Target, acyl-CoA thioester hydrolase: MTDQSAPPPVATAQARSRIEWVDTDAAGIYHNSTVTRLVESVEAQLVRERGLDGYFPVAPRVRFEADFEAPLYFGQEVTTTLSVTNLGRSSMTFEFEVWGEEFEGAPRARAARGRYVTVHLDRSGPGPARSTPWPPDWVERLTRR

Starting minibinder: MSRTMRYRNPETGREIELVFDDADPDLSPEALLAAARRAGRNRMFYAFWDPGDGAPWVLVEVS

The two are predicted to dock like this:
Amino acid sequence: MTDQSAPPPVATAQARSRIEWVDTDAAGIYHNSTVTRLVESVEAQLVRERGLDGYFPVAPRVRFEADFEAPLYFGQEVTTTLSVTNLGRSSMTFEFEVWGEEFEGAPRARAARGRYVTVHLDRSGPGPARSTPWPPDWVERLTRR
Amino acid sequence: MSRTMRYRNPETGREIELVFDDADPDLSPEALLAAARRAGRNRMFYAFWDPGDGAPWVLVEVS
């Protein structure tokens, strides 16, 4: 029988936050864009913890997908987990989960899950931006414990 | 080897081109577009988003 346990991620980070008014529609239910805000916050934390100074301006997303599994509500606490599951030469693949914590009698539940890819872009030359290898010191910082 | 990816902003109509190295398997058109084929009601996908943009861009051509 094949054992298909997942390998450990290259790097991981997690944060606790809360659904704010800006995150919700008129009914108090969160927008799709709220997942982006939560995930970007944890990505920023990971980038900071690993010392990847200058990452965001050079690393746009080139694939993003999410499944929305349950609503989140204004005032609800959430836990967002983000992992780098693959480090390519010029790309990083992230996986995330957003969990709504116990709220107004409802038990803890996963609200969203997904994945995305960022690419290291060199925009300095004339013509189209080009993918370029990650700096070697960033690779070392991401892969070190 | 490399491929040129052209994206269009659906709100403004602006287009950009990005050139990706084919040696990175996660940057192939197949890898970047695989999730789009599974899009559904409770699912979000976008092909490109740059921090500072108001809306994500769609892929319109690979060459």

All structures here are computer models, and the effects on binding are predicted from them rather than measured.

## Mutant 1

With p.Ala23Ser + p.Trp49Tyr in the binder, predicted binding is essentially unchanged. Loop residue 23 gives up only a marginal contact with target Arg89. Tyr49, aromatic like tryptophan, keeps both the packing and the backbone hydrogen bond with target Arg61, which may explain the tolerance. The starting design stays.

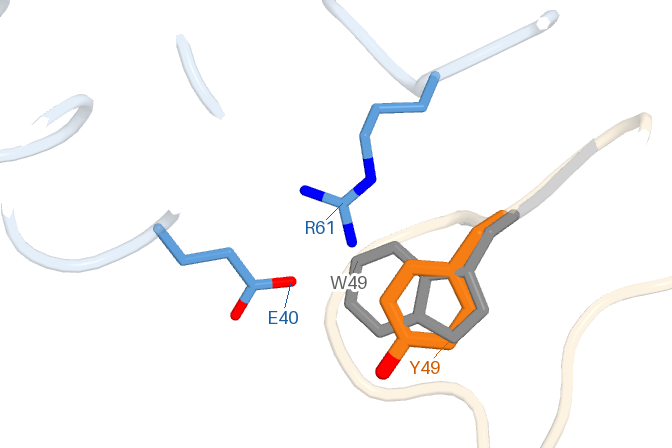
The p.Trp49Tyr swap near target Glu40 and Arg61, with the old side chain gray, the new one orange and target residues blue. Here and below, any dashes link polar atoms that lie close in one sampled model; the description keeps to bonds found in a majority of the models.

## Mutant 2

The p.Leu32Phe + p.Phe48Leu mutant is a better predicted binder. Local contacts do not explain this: helix residue 32 goes from packing against target Val62 and Arg63 to grazing Arg63, while loop residue 48 keeps target Val62 but loses Pro60. Elsewhere, the backbone bond to target Ala129 passes from binder Val19 to Glu17, suggesting a shifted strand. Both swaps are carried forward.

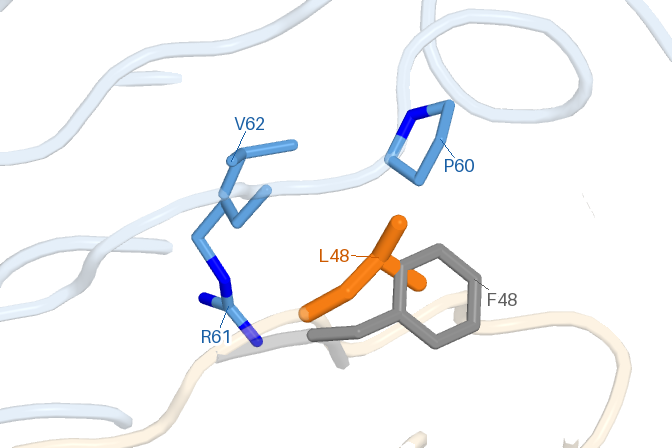
The p.Phe48Leu swap beside target Pro60, Arg61 and Val62.

## Mutant 3

Combining p.Arg38Ala + p.Trp49Tyr gives a large predicted loss. The binder helix loses its salt bridge to target Glu65, and Tyr49 holds the backbone bond to target Arg61 without the packing. Binder Asp26 also loses its hydrogen bond to target Asn86. The contacts do not settle which change matters, and the pair is dropped.

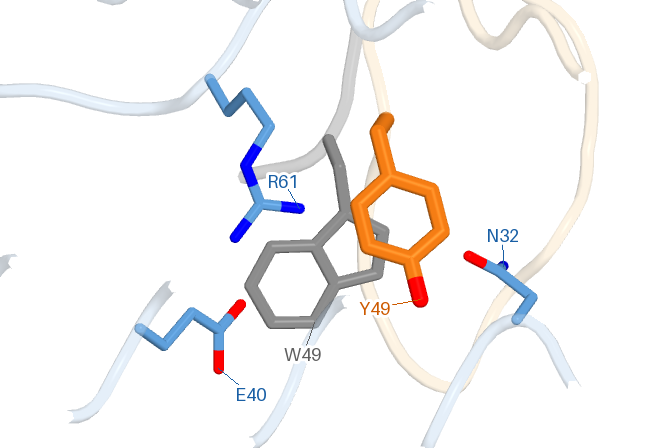
The p.Trp49Tyr swap with target Asn32, Glu40 and Arg61.

## Mutant 4

For p.Leu27Trp + p.Ala47Arg, predicted binding is sharply reduced. In the best design so far, loop residue Leu27 rests against target Ser91, and Ala47 shares a backbone bond with target Arg63. The mutant cannot be placed reliably, so crowding by tryptophan and repulsion between arginines remain conjectures. Neither swap is kept.

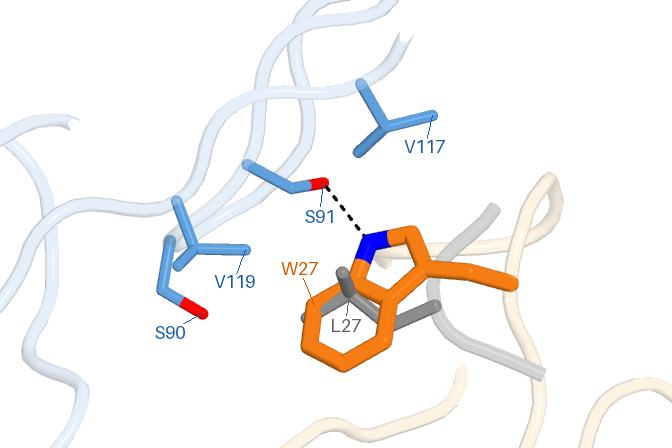
The p.Leu27Trp swap among target Ser90, Ser91, Val117 and Val119.

## Mutant 5

The p.Ala31Ser + p.Tyr46Asn mutant is a much poorer predicted binder and is set aside. Its position on the target is uncertain. Previously, helix residue Ala31 touched target Arg63, while strand residue Tyr46 lay against target Arg61 and Phe64 and hydrogen-bonded to both. Asparagine probably cannot replace the ring's broad surface, though the polar serine may also contribute.

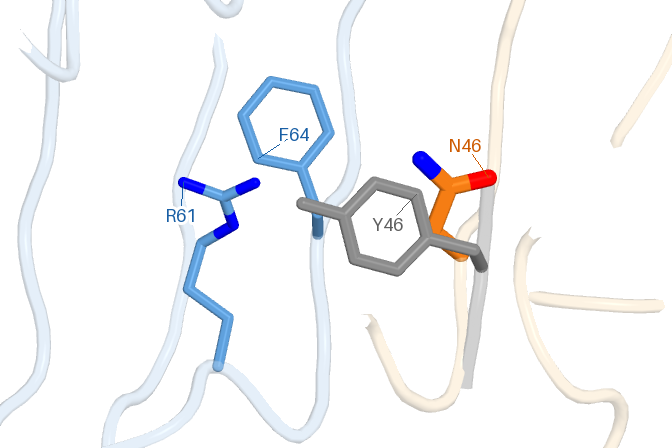
The p.Tyr46Asn swap next to target Arg61 and Phe64.

## Mutant 6

Together, p.Glu17Tyr + p.Ala35His + p.Phe45Val bring a large predicted loss. Strand residue 17 loses its salt bridge to target Arg130 and its backbone bonds to Ala129 and Ser131. In the binder helix, His35 adds a hydrogen bond to the backbone of target Phe64, while strand residue 45 moves from target Arg63 to Glu65. Disturbed strand pairing is one possible cause. Mutant 2 remains the best design so far.

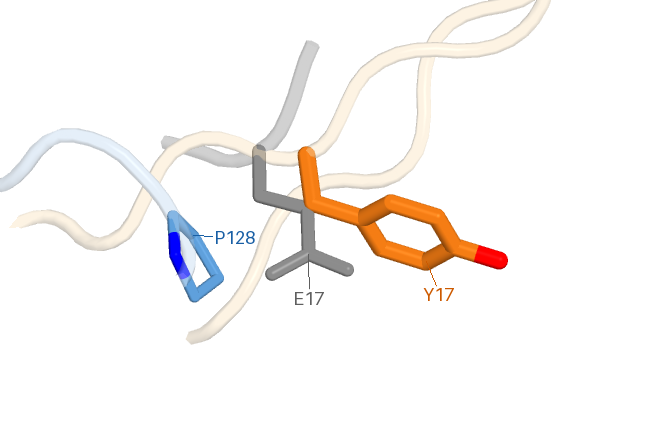
The p.Glu17Tyr swap by target Pro128, with the old binder laid onto the new pose.

## Mutant 7

After p.Tyr7Phe + p.Ala23Ser + p.Trp49Tyr, predicted binding is about the same. Strand residue 7 loses a faint contact with target Val62, Ser23 adds a hydrogen bond to target Arg89, and Tyr49 preserves the contacts with target Arg61. The extra bond brings no evident net benefit, and the set is not adopted.

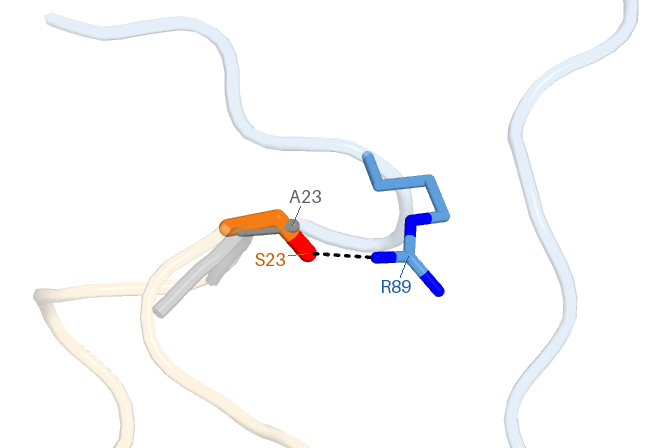
The p.Ala23Ser swap beside target Arg89.

## Mutant 8

The p.Asp24Tyr + p.Phe32Tyr pair greatly reduces predicted binding and is discarded. Binder Asp24 had formed a salt bridge with target Arg89 and hydrogen bonds along the backbone of Arg89, Ser90 and Ser91, whereas binder Phe32 only brushed target Arg63. A bulky, neutral ring seems ill suited to the aspartate's niche, but no dependable model of the complex emerges to show this.

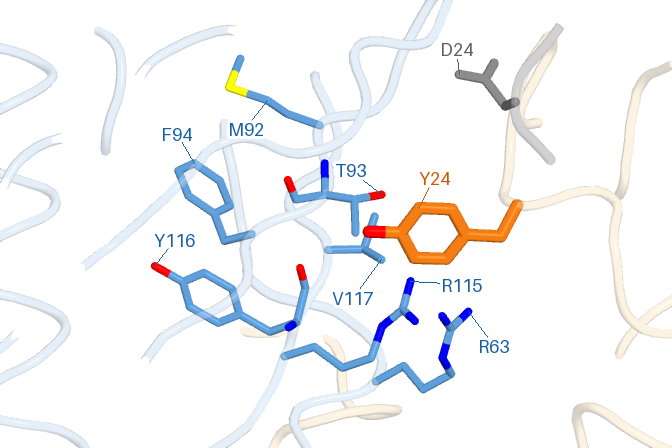
The p.Asp24Tyr swap laid onto the earlier design's pose, near target Arg63, Thr93, Arg115 and Val117.

## Mutant 9

With p.Glu15Ser + p.Tyr46Ser, the design is a far poorer predicted binder. Both strand residues shrink: Glu15 had leaned on target Pro128, and Tyr46 on target Arg61 and Phe64. Serine is probably too short to fill these spaces, although the new arrangement is too uncertain to inspect. Neither swap goes forward.

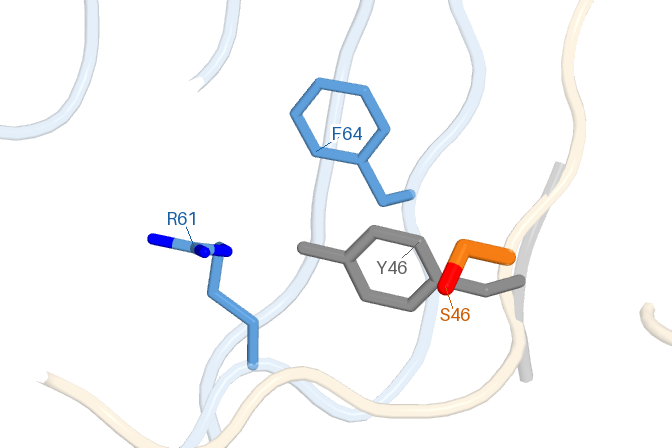
The p.Tyr46Ser swap with target Arg61 and Phe64.

## Mutant 10

The result of p.Arg43Asp + p.Tyr46Asn is a large predicted loss, with no trustworthy placement on the target. Binder strand residue Arg43 had formed salt bridges with target Glu65 and Asp67, which would be expected to repel an aspartate. The Tyr46 ring disappears too, as in mutants 5 and 9, so the cost of reversing the charge cannot be separated. The pair is dropped.

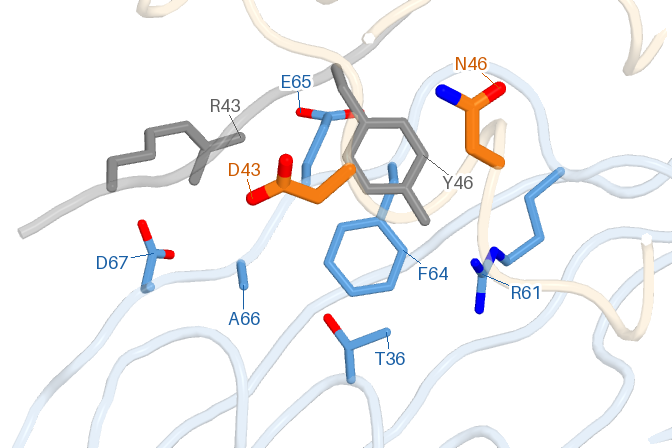
The p.Arg43Asp + p.Tyr46Asn swaps laid onto the earlier design's pose, near target Arg61, Phe64, Glu65 and Asp67.

## Mutant 11

Under p.Asp24Ser + p.Asn42Arg, predicted binding is strongly reduced. Ser24 retains only a glancing contact with target Ser91, while loop residue 42 keeps its backbone bond to target Phe68. Loss of the aspartate's hydrogen bonds is a plausible cause, though the binder's pairing with target Ala129 also shifts. The best design so far stands.

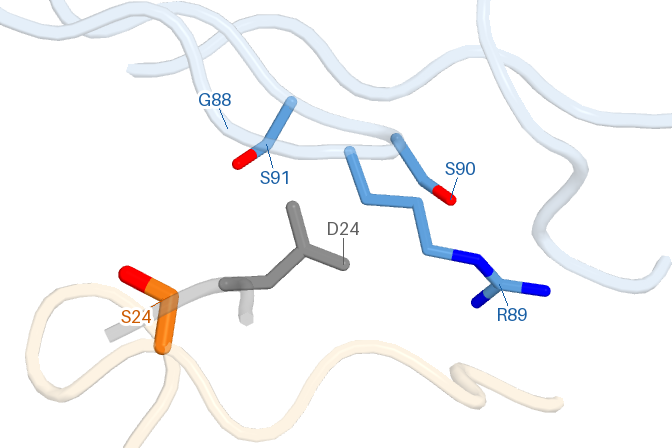
The p.Asp24Ser swap against target Gly88, Arg89, Ser90 and Ser91.

## Mutant 12

The p.Asp21Ser + p.Asp24Glu mutant is a much poorer predicted binder. Both loop positions lose their salt bridges to target Arg89. Glu24 still reaches the backbone of target Arg89 and Ser90, but no longer bonds to the Ser90 and Ser91 side chains. This suggests that length matters as well as charge, although neither swap is isolated. Both are discarded.

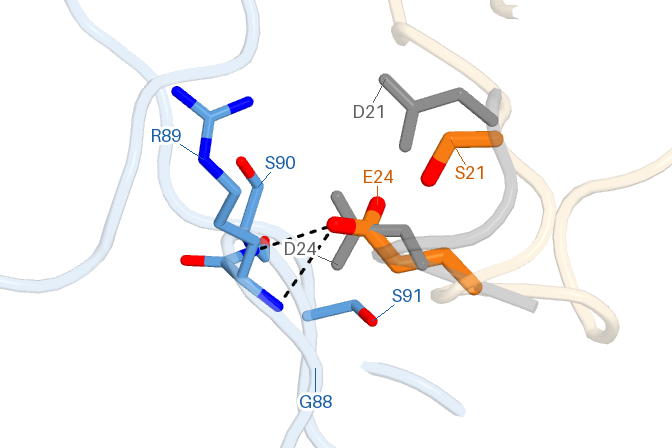
The p.Asp21Ser + p.Asp24Glu swaps around target Gly88, Arg89, Ser90 and Ser91.

## Mutant 13

Introducing p.Ala23Asn + p.Asp26His leaves predicted binding roughly unchanged. Asn23 lets go of target Arg89. In the same binder loop, His26 maintains hydrogen bonds to target Arg63 and Asn86, losing Thr93 but packing against Asn86 and Val117. These positions appear to accept other polar residues. Neither swap is retained.

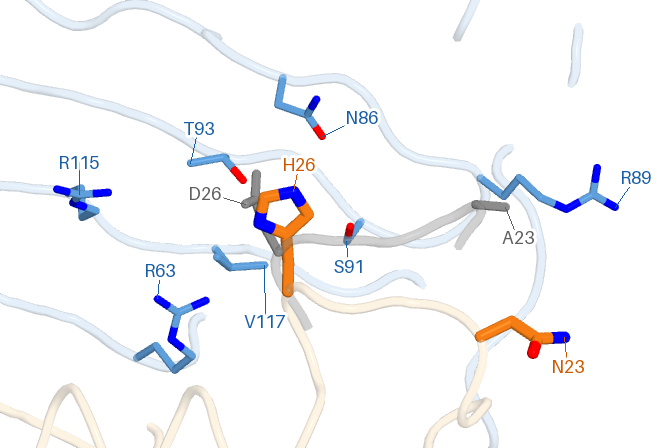
The p.Ala23Asn + p.Asp26His swaps with target Arg63, Asn86, Arg89, Thr93 and Val117.

## Mutant 14

For p.Asp24Arg + p.Arg43Asn, the predicted loss is large, and the bound geometry is unresolved. Arg24 would bring positive charge next to target Arg89, the aspartate's former partner. Neutral Asn43 cannot form the old salt bridges to target Glu65 and Asp67. Either mismatch could be responsible, and both swaps are left behind.

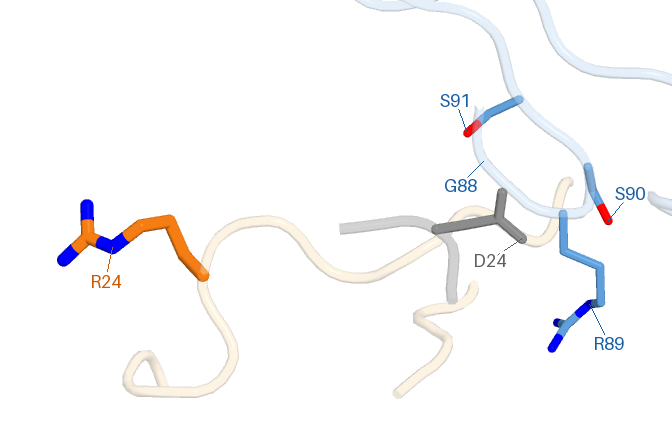
The p.Asp24Arg swap laid onto the earlier design's pose, beside target Gly88, Arg89, Ser90 and Ser91.

## Mutant 15

The swaps p.Asp26Arg + p.Leu27Arg + p.Ala35Val make a far poorer predicted binder, with no reliable fit to the target. Binder Asp26 had hydrogen-bonded to target Asn86 and Thr93, Leu27 had touched target Ser91, and helix residue Ala35 had sat against target Arg63 and Glu65. The new arginines may be repelled near target Arg63 and Arg115, and branched valine may suit the helix less well. Mutant 2 stays.

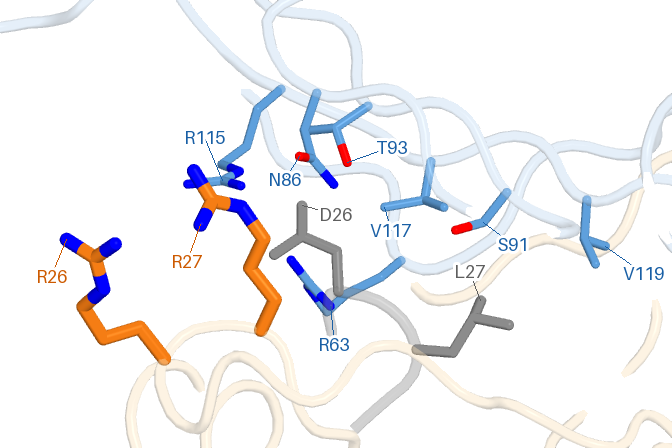
The p.Asp26Arg + p.Leu27Arg swaps laid onto the earlier design's pose, among target Arg63, Asn86, Ser91, Thr93 and Arg115.

## Mutant 16

With p.Tyr7Phe + p.Ala23Ser + p.Gly52Phe, predicted binding is improved. Phe7 has no lasting target contact, and Ser23 keeps the backbone bond to target Arg89. Loop residue 52, previously without a stable partner, now lays a ring against target Pro57 and Arg123. The first two swaps also appeared in the neutral mutant 7, which hints that this added packing helps, though Phe52 is not tested alone. All three join the best design so far.

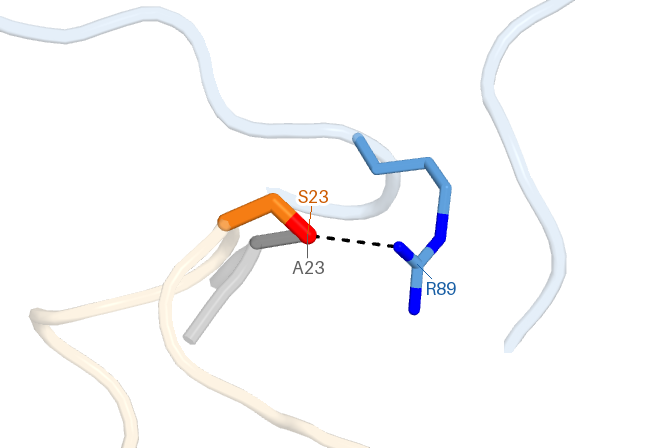
The p.Ala23Ser swap next to target Arg89.

## Mutant 17

The p.Glu17Trp + p.Arg38Ala pair yields a predicted gain. Trp17 trades the salt bridge with target Arg130 for packing against it and, unlike Tyr17 in mutant 6, keeps the backbone bonds to target Ala129 and Ser131. Ala38 gives up the salt bridge to target Glu65, as in mutant 3, so that bridge appears dispensable at least here. The broad indole may suit the proline and arginine surface, but neither swap is isolated. Both are carried forward.

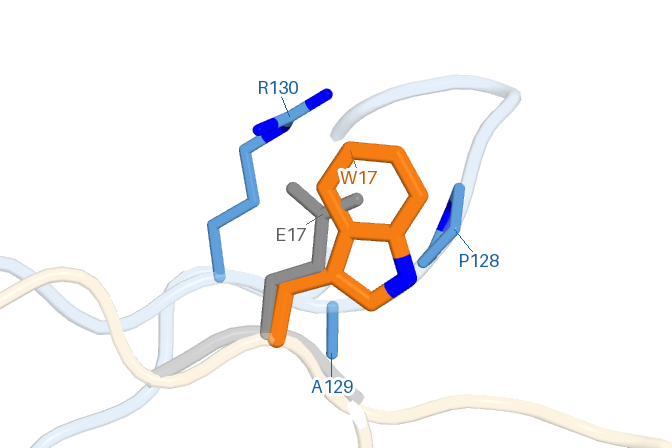
The p.Glu17Trp swap by target Pro128, Ala129 and Arg130.

## Mutant 18

After p.Ser28Asp + p.Trp49Tyr, predicted binding is effectively unchanged. Loop residue 28 loses only a fleeting contact with target Arg63, and Tyr49 reproduces the packing and backbone bond with target Arg61. Little seems to be at stake in either swap, and neither is kept.

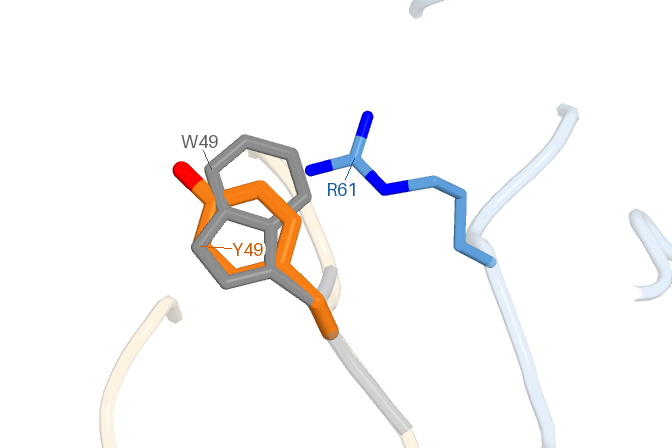
The p.Trp49Tyr swap alongside target Arg61.

## Final design

Mutant 17 is the best overall and a far better predicted binder than the starting design. It carries p.Tyr7Phe + p.Glu17Trp + p.Ala23Ser + p.Leu32Phe + p.Arg38Ala + p.Phe48Leu + p.Gly52Phe, and its interface is modelled with confidence.

Final sequence: MSRTMRFRNPETGREIWLVFDDSDPDLSPEAFLAAARAAGRNRMFYALWDPFDGAPWVLVEVS

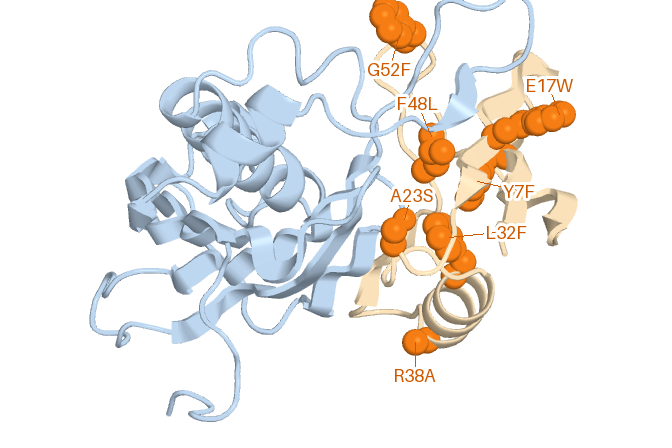
The whole final complex, with the target pale blue, the binder pale orange and side chains that differ from the start as orange spheres.

## What the predictions favor

The predictions favor a binder that pairs backbone to backbone with two stretches of the target. Binder residues 42 to 49 run along target Arg61 to Phe68, and binder residue 17 bonds to target Ala129 and Ser131.

Side chains then match the local surface. The favored design has an aromatic Tyr46 against target Phe64 and a positive Arg43 facing target Glu65 and Asp67. Its acidic loop places Asp21 by target Arg89 and the short carboxylate of Asp24 against target Arg89 to Ser91. Large rings accompany predicted gains at binder position 17, over target Pro128 and Arg130, and at position 52, over target Pro57 and Arg123. The binder's nonpolar Phe32 and Leu48 cover target Val62, and its Leu27 meets target Ser91 and Val119.

Binder positions 23 and 28 appear more forgiving, position 26 accepts histidine, and tyrosine usually stands in for Trp49. Because the swaps always come in groups, the warnings are inferences: the predictions disfavor replacing Asp24, even with glutamate, removing the Tyr46 ring, losing the positive charge at 43, and putting tryptophan or arginine at 27.